The target is the HigA family addiction module antidote protein from Pseudomonadota, and the binder is a nanobody; residues are numbered sequentially along each chain.

Target sequence: MRTLGYVTPGDVLREEFLEPLAISGRQLARDIGVAPNRISQLLKGERSVTAETALLLAKRFETSPEFWLNLQNSHDLEKARDKLSASGLSFPEWGPHSSVL

Starting nanobody: EVQLVESGGGLVQAGDSLRLSCTASGRTSSLNPMAWFRQAPGKEREFVSVIFRRVNMSDYADSVRGRFSISADSAKNTVYLQMNSLKPEDTAVYYCAVRPLGRGPRLFLDSAYGHWGQGTQVTVSS

Here is the predicted structure of the unmutated complex.
Amino acid sequence: MRTLGYVTPGDVLREEFLEPLAISGRQLARDIGVAPNRISQLLKGERSVTAETALLLAKRFETSPEFWLNLQNSHDLEKARDKLSASGLSFPEWGPHSSVL
Amino acid sequence: EVQLVESGGGLVQAGDSLRLSCTASGRTSSLNPMAWFRQAPGKEREFVSVIFRRVNMSDYADSVRGRFSISADSAKNTVYLQMNSLKPEDTAVYYCAVRPLGRGPRLFLDSAYGHWGQGTQVTVSS
């Protein structure tokens, strides 16, 4: 499923959480106990969401950890699909009922 | 101003499925999350599910994960809650909500949401 192209987890964090709630990246870093650079890199799309980061964000915003990991996976799959398709590969349509992803 | 209208509630038997709808009118945004909450008799209102429509990402309370599915129709400003394998414990008034005016940091708390529908009753008999 392709929703918004190369939307990063950082884009979602900024646009759907921090901006509407008026929370700065620095305040978020303080709230979850990480260096501000980790948050800034995440927001810039330069750092991936790890399981640790997903747990910290899930606690701060009362989401599931899987919410953040699924955003990362969706981004990574779309990026890889576009890269491989540019090299000439094509892919079947995988559904949510498939035993593969 | 945003107005929310829920529909689709009713009386069903345990094990049945039911689909709720919430249609938003007025000033809505694809960036705002839309959520479902429910309130059973004698209990506090609790989070059920949320969808971030722009990115088509959703989340669920543990008590409904795997049984309920939230989705959106982007053309109609409508969010659906598909409720499968219903149990008597799912009996509640179900409310639709949107965040933009009810700013709180926690998506599972009703204080995060500023506009609410009037609710639709779901009753699951054994």

Every structure and every verdict below was computed, the verdicts coming from scores of predicted interfaces, and none was measured.

The first design carried the mutations Phe52Leu and Asn56Gly, both in CDR2. It was a poorer predicted binder than the starting nanobody, which remained the incumbent. Phe52 had lain against the target's Glu16, Phe17 and Phe67, while Asn56 had made no steady contact. The model could not settle on a placement for either new residue, so the contacts do not show which mutation did the harm.

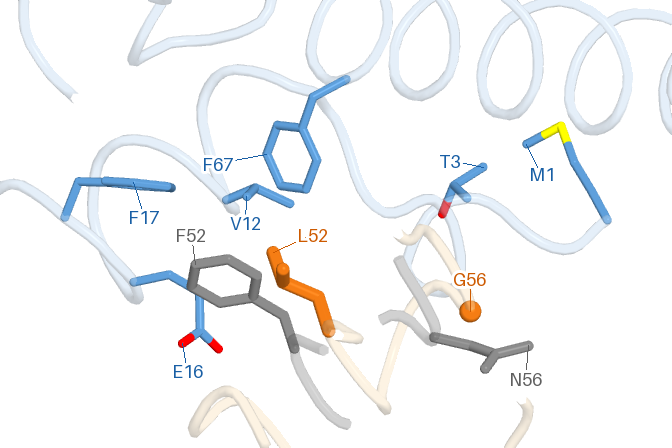
Close-up of Phe52Leu and Asn56Gly, with the old side chains in gray, the new ones in orange and target residues, including Glu16, Phe17 and Phe67, in blue. Throughout, dashed lines are the polar contacts of just the one model drawn; the description keeps to bonds found in a majority of the models.

The second design combined Arg53Leu and Met57Ile in CDR2 with Leu109Arg in CDR3. Together they were predicted to be neutral, and the incumbent stayed. Ile57 kept Met57's contacts with target Phe67 and Leu71 but lost the one with Asn70. Arg109 formed a salt bridge with target Glu62, where Leu109 had made only slight contact, but the backbone hydrogen bond between Leu107 and target Phe61 disappeared. These gains and losses may have offset each other.

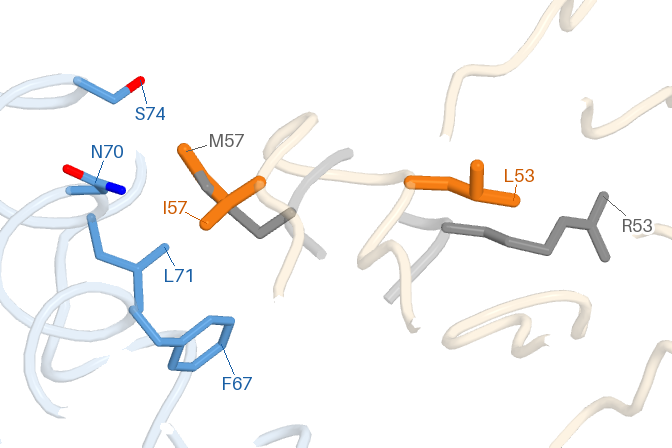
Close-up of Met57Ile and Arg53Leu, with target residues Phe67, Asn70, Leu71 and Ser74.

Next came Ser58Asp and Asp59Asn in CDR2 with Arg103Lys in CDR3. This design was computed to be unfavorable, and the incumbent was kept. Asp59 had been hydrogen-bonded to both the side chain and the backbone of target Ser64, and had also touched Phe67. No reliable placement emerged for the three new residues. Asn59 is polar but uncharged, so losing the acid's charge may have contributed, though the other two changes cannot be excluded.

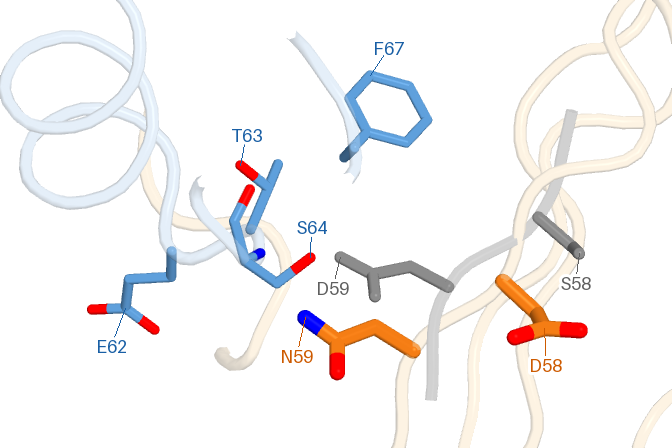
Close-up of Asp59Asn and Ser58Asp, with target residues Glu62, Thr63, Ser64 and Phe67.

The following design paired Arg54Lys in CDR2 with Pro105Gln in CDR3. No real change in predicted binding resulted, so the incumbent stood. Arg54 had formed a salt bridge with target Glu15; Lys54, though also positive, made only a light contact with Glu16. Pro105 had rested on target Arg60, whereas Gln105 hydrogen-bonded to Arg60 and reached Leu21. The new polar contact may have compensated for the missing salt bridge.

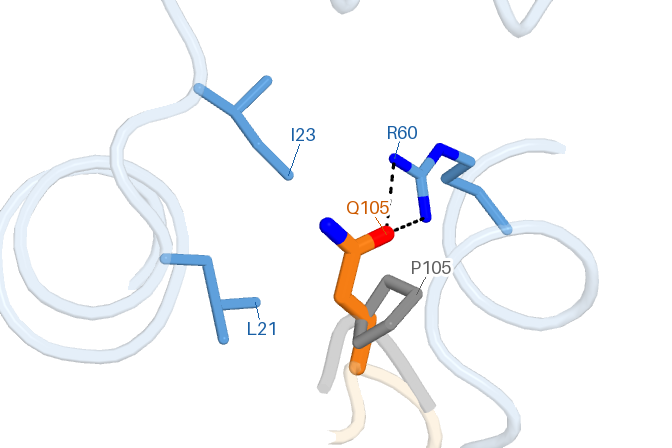
Close-up of Pro105Gln, with target residues Leu21, Ile23 and Arg60.

Three CDR3 mutations, Leu101Lys, Pro105Gly and Leu109Arg, were then made together. Predicted binding was much stronger, and this design became the incumbent. Arg109 formed a salt bridge with target Glu62, an attraction between opposite charges, but the same bridge had appeared in the neutral second design, so it cannot be the whole explanation. Gly105 gave up the contact with Arg60 and only grazed Leu21, and residue 101 had no steady target contact before or after. Val55 gained a contact with target Leu71. The gain belongs to the set, not to any one mutation.

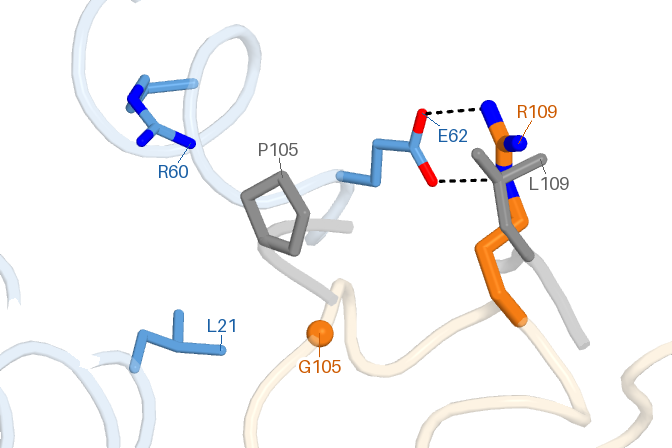
Close-up of Pro105Gly and Leu109Arg, with target residues Leu21, Arg60 and Glu62.

Asp59Thr in CDR2 was next tried with Gly104Ser in CDR3. The pair was predicted to be strongly deleterious, and the incumbent was retained. Asp59 again had its hydrogen bonds to target Ser64 to lose, while Gly104 had only brushed Pro20 and Leu21. Neither replacement was placed with confidence. Threonine lacks aspartate's negative charge, which may have mattered here, as it may have with asparagine.

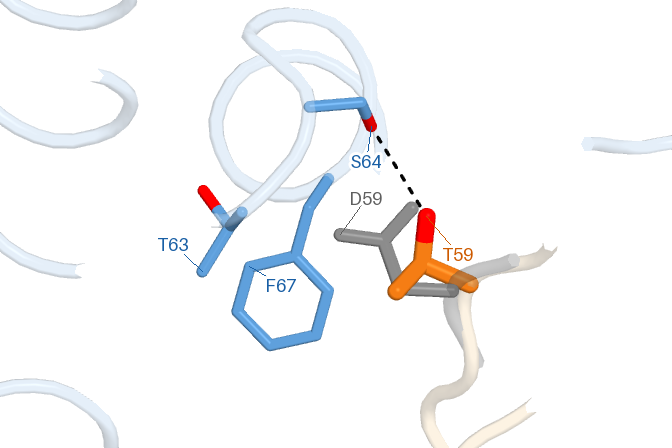
Close-up of Asp59Thr, with target residues Thr63, Ser64 and Phe67.

Another design held Phe52Gln and Arg54Tyr in CDR2 and Phe108Tyr in CDR3. It was expected to hurt binding badly, leaving the incumbent in place. In the incumbent, Phe52 covered target Glu16, Phe17 and Phe67, Arg54 bridged to Glu15 and Glu16, and Phe108 lay on Glu62 and Thr63. None of the replacements had a dependable position. Tyr54 cannot supply arginine's positive charge opposite the two glutamates, one possible reason among three changes.

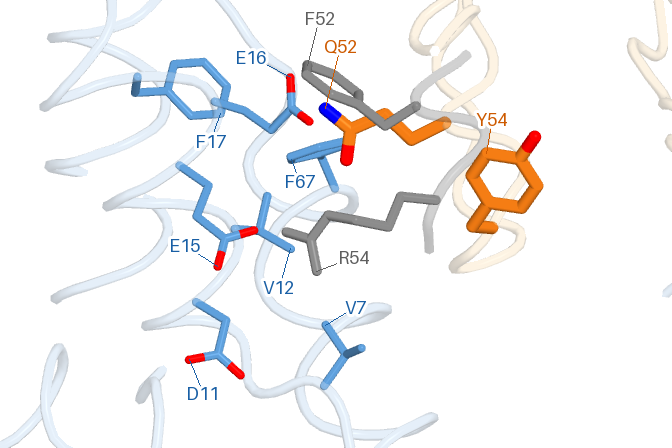
Close-up of Arg54Tyr and Phe52Gln, with target residues including Glu15, Glu16, Phe17 and Phe67.

Asn56Val and Ser58Val in CDR2 were combined with Gly105Ser in CDR3. Predicted binding was far weaker, and the incumbent did not change. Val56 picked up target Val100 and Leu101, Ser105 touched Leu21 more firmly than glycine had, and Val58 still only skimmed Phe67. However, the whole binder shifted on the target, and Val55 lost Leu71. The new contacts evidently did not make up for that shift in the prediction.

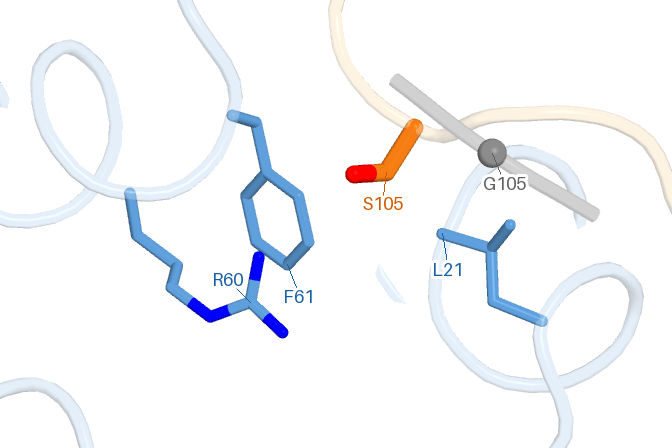
Close-up of Gly105Ser, with target residues Leu21, Arg60 and Phe61.

Val55Leu in CDR2 and Gly105Ala in CDR3 formed the next pair. The design was a much poorer predicted binder, and the incumbent held. Val55 had touched target Val7, Val12 and Leu71; Leu55 kept the two valines but not Leu71. Ala105 brushed Leu21 much as glycine had. The larger leucine may have fitted less well, but so modest a change in contacts does not account for so large a drop.

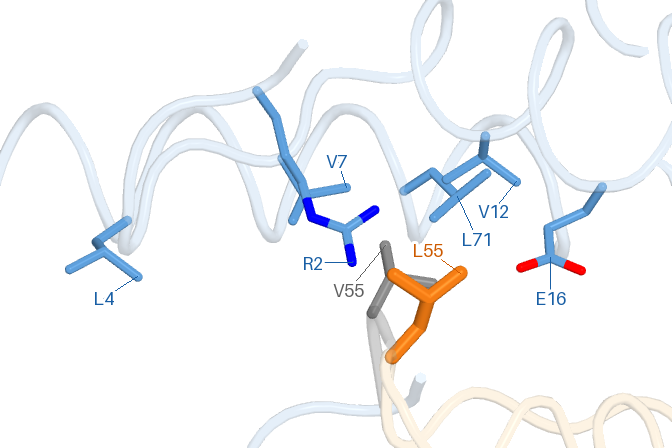
Close-up of Val55Leu, with target residues including Val7, Val12 and Leu71.

Ser58Asp in CDR2 was joined by Arg99Ser and Leu107Ile in CDR3. The combination was computed to be unfavorable, and the incumbent remained. Arg99 had hydrogen-bonded to the backbone of target Glu16, and the short Ser99 made no steady contact. Ile107 stayed against Phe17, and Asp58 still only grazed Phe67. The lost arginine contact is the clearest difference, although the other mutations may have contributed.

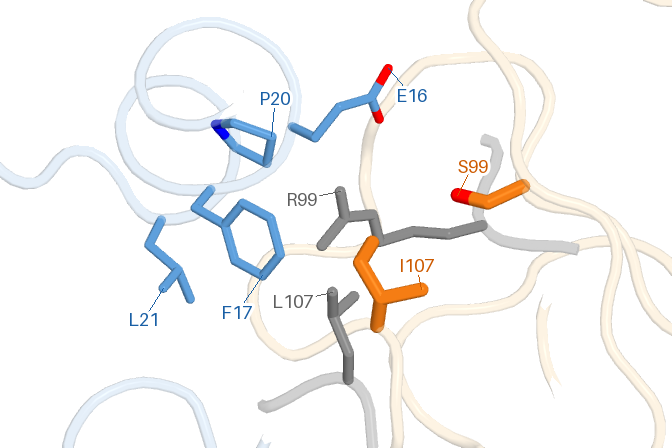
Close-up of Leu107Ile and Arg99Ser, with target residues Glu16, Phe17, Pro20 and Leu21.

Phe52Leu returned, this time with Met57Ile, also in CDR2. The pair was predicted to be highly beneficial and became the incumbent. Leu52 kept target Phe67 but gave up Glu16 and Phe17, while Ile57 held all of Met57's contacts with Phe67, Asn70 and Leu71. Elsewhere, Gly105 gained a backbone hydrogen bond with target Pro20, and Arg106 exchanged its salt bridge with Glu62 for contact with Leu21. Two compact, greasy side chains may suit this nonpolar patch, though neither was tested alone.

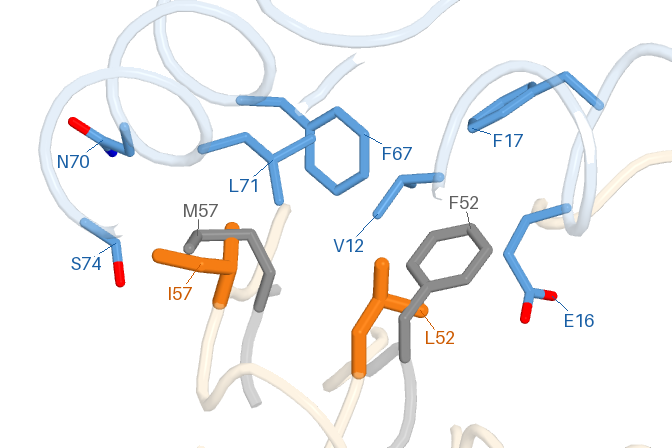
Close-up of Met57Ile and Phe52Leu, with target residues including Glu16, Phe17, Phe67, Asn70 and Leu71.

Leu52Gln in CDR2 was then paired with Phe108Gln in CDR3. The result was far weaker predicted binding, so the incumbent stayed. Leu52 had rested on target Phe67 and Phe108 on Glu62 and Thr63; neither glutamine could be placed reliably. Putting a polar side chain against Phe67 may have been costly, but the two substitutions were not separated.

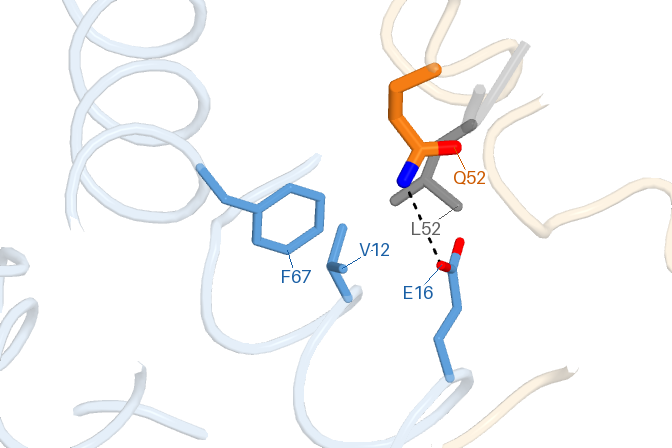
Close-up of Leu52Gln, with target residues Val12, Glu16 and Phe67.

Arg103Gln, Gly104Ser and Arg106Tyr, all in CDR3, came together in the next design. It was a better predicted binder and took over as the incumbent. Arg106 had sat near target Arg60, a like charge, while touching Leu21. Tyr106 instead hydrogen-bonded to the backbone of Phe61 and Glu62 and lay against Phe61. Removing the repulsion may have helped, although Arg109 lost its salt bridge with Glu62. Residues 103 and 104 only skimmed Pro20 before and after.

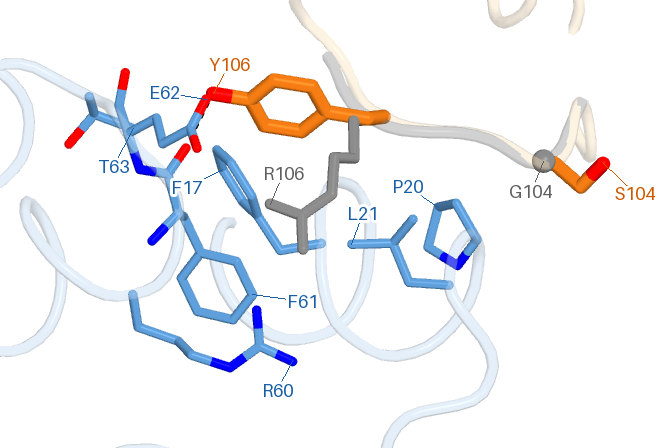
Close-up of Arg106Tyr and Gly104Ser, with target residues including Leu21, Arg60, Phe61 and Glu62.

Leu52Phe and Arg54Gly in CDR2 were tested with Phe108Gly in CDR3. This design was predicted to be much worse, and the incumbent was kept. Phe52 regained target Glu16 and kept Phe67 but lost Val12. Gly54 could not replace Arg54's salt bridge with Glu15 or its contact with Val7, and Gly108 no longer reached Thr63. Two glycines without side chains left contacts unfilled, a likely part of the loss.

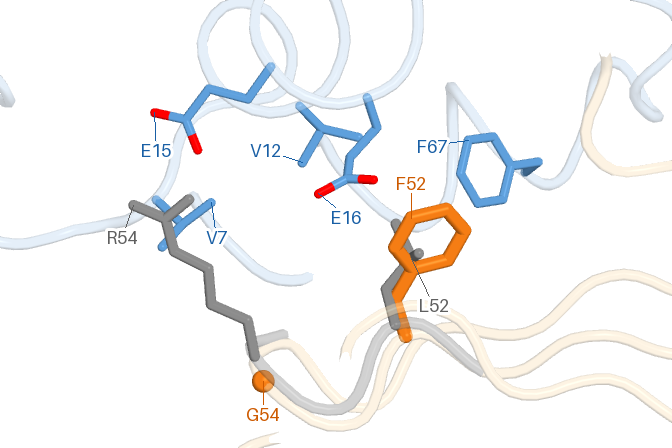
Close-up of Leu52Phe and Arg54Gly, with target residues Val7, Val12, Glu15, Glu16 and Phe67.

The CDR3 pair Gly105Phe and Tyr106His followed. It was computed to be strongly unfavorable, and the incumbent survived. Gly105 had made a backbone hydrogen bond with target Pro20; Phe105 merely brushed Pro20 and Leu21. His106 kept the hydrogen bond to the backbone of Phe61 but lost the one to Glu62, touching Leu21 instead. The bulk of Phe105 may have disturbed the loop, but the pair cannot be untangled.

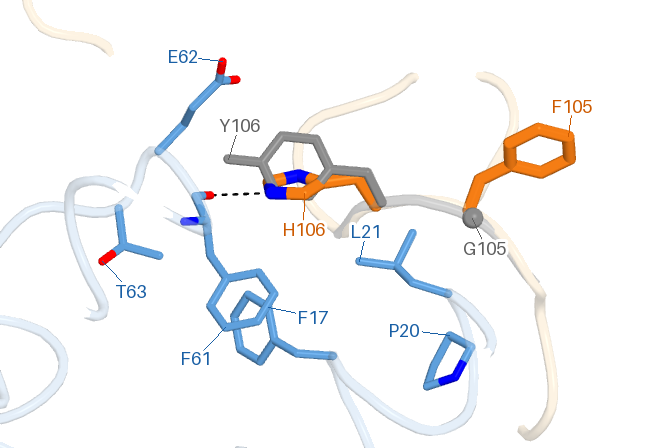
Close-up of Tyr106His and Gly105Phe, with target residues including Pro20, Leu21, Phe61 and Glu62.

Pro33Thr in CDR1 was combined with Phe108Arg in CDR3. Predicted binding was about level, so the incumbent was not replaced. Thr33 grazed target Glu16 as proline had. Arg108 stayed on Thr63 and added a hydrogen bond to the backbone of Glu62, but Leu52 lost Val12 and Arg54 lost Val7. The new polar contact may have been balanced by those losses.

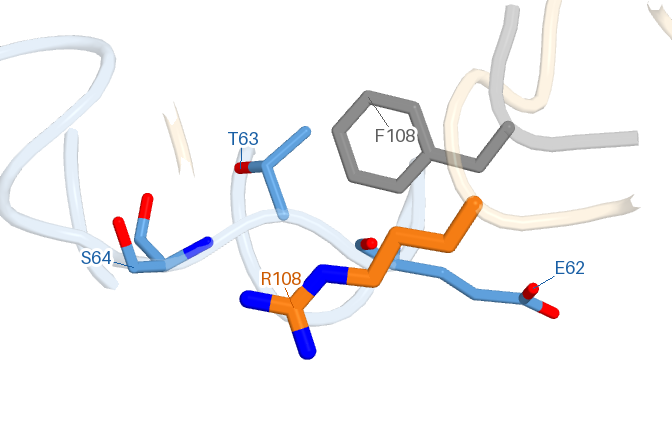
Close-up of Phe108Arg, with target residues Glu62, Thr63 and Ser64.

Ile57Thr in CDR2 was grouped with Gln103Glu and Gly105Ala in CDR3. The trio was expected to hurt severely, and the incumbent stood. Thr57 still touched target Phe67, Asn70 and Leu71, and Glu103 only skimmed Pro20, but Ala105 lost the backbone hydrogen bond with Pro20. Threonine is more polar than isoleucine, which may suit this greasy patch less; the contacts alone do not explain the size of the loss.

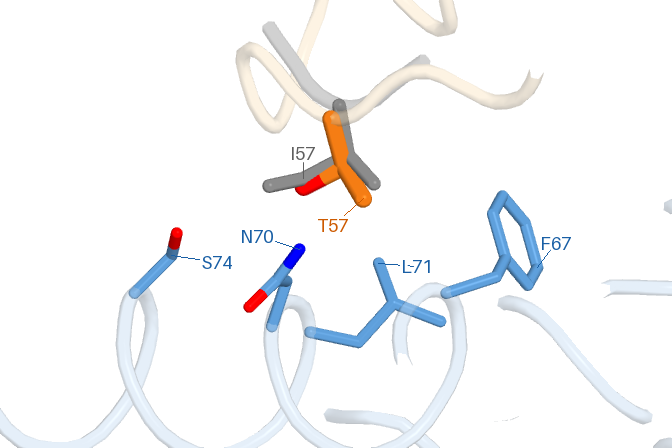
Close-up of Ile57Thr, with target residues Phe67, Asn70, Leu71 and Ser74.

Ser29Leu and Leu31Asp in CDR1 accompanied Phe108Arg in CDR3. The design was predicted to be neutral, and the incumbent was unchanged. Neither CDR1 position had steady target contact before or after. Arg108 again hydrogen-bonded to the backbone of Glu62 while staying on Thr63, but Gly105 lost its backbone bond with Pro20. Once more, gains and losses may have cancelled.

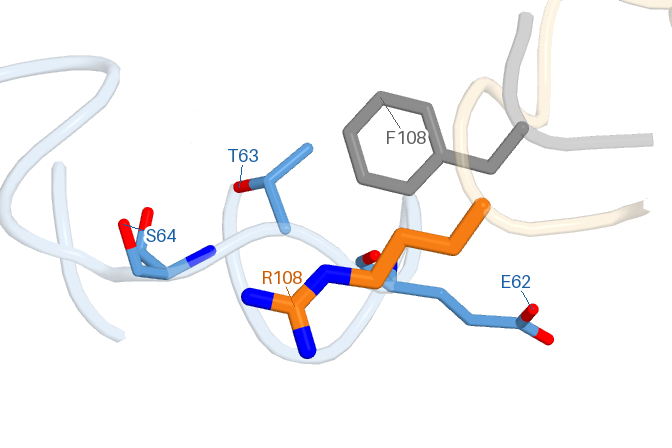
Close-up of Phe108Arg, with target residues Glu62, Thr63 and Ser64.

The best design overall was therefore the one that introduced Arg103Gln, Gly104Ser and Arg106Tyr, on top of Leu101Lys, Pro105Gly, Leu109Arg, Phe52Leu and Met57Ile. It was a far better predicted binder than the starting nanobody, with a confidently modelled interface.

Final nanobody: EVQLVESGGGLVQAGDSLRLSCTASGRTSSLNPMAWFRQAPGKEREFVSVILRRVNISDYADSVRGRFSISADSAKNTVYLQMNSLKPEDTAVYYCAVRPKGQSGYLFRDSAYGHWGQGTQVTVSS

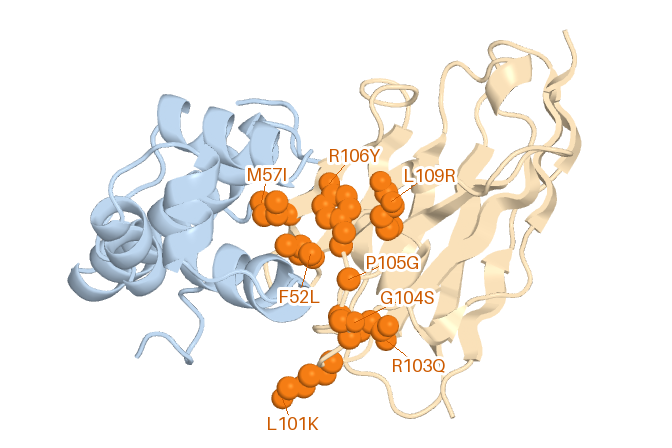
The whole final complex, with the target in pale blue, the binder in pale orange and the side chains that differ from the start as orange spheres.

For this target, the predictions favored a compact, nonpolar CDR2 surface: Leu52 and Ile57 against target Phe67 and Leu71, with Val55 beside them. Glutamine at 52 and threonine at 57 appeared only in losing combinations. Beside that patch, Asp59 served target Ser64, and both uncharged replacements accompanied losses. Arg54 faced the acidic Glu15; lysine was tolerated in one pairing, while tyrosine and glycine came with large losses.

In CDR3, the predictions favored Arg99 near Glu16, Leu107 on Phe17, and Tyr106 at Phe61 and Glu62, away from a like-charge clash with Arg60. Gly105 was the safest choice once adopted, since serine, alanine and phenylalanine there all came with large losses. At 108, phenylalanine or arginine was acceptable, but tyrosine, glutamine and glycine accompanied losses. Most of these mutations were tested in company, so each preference is a lead for single-mutation tests, not a settled rule.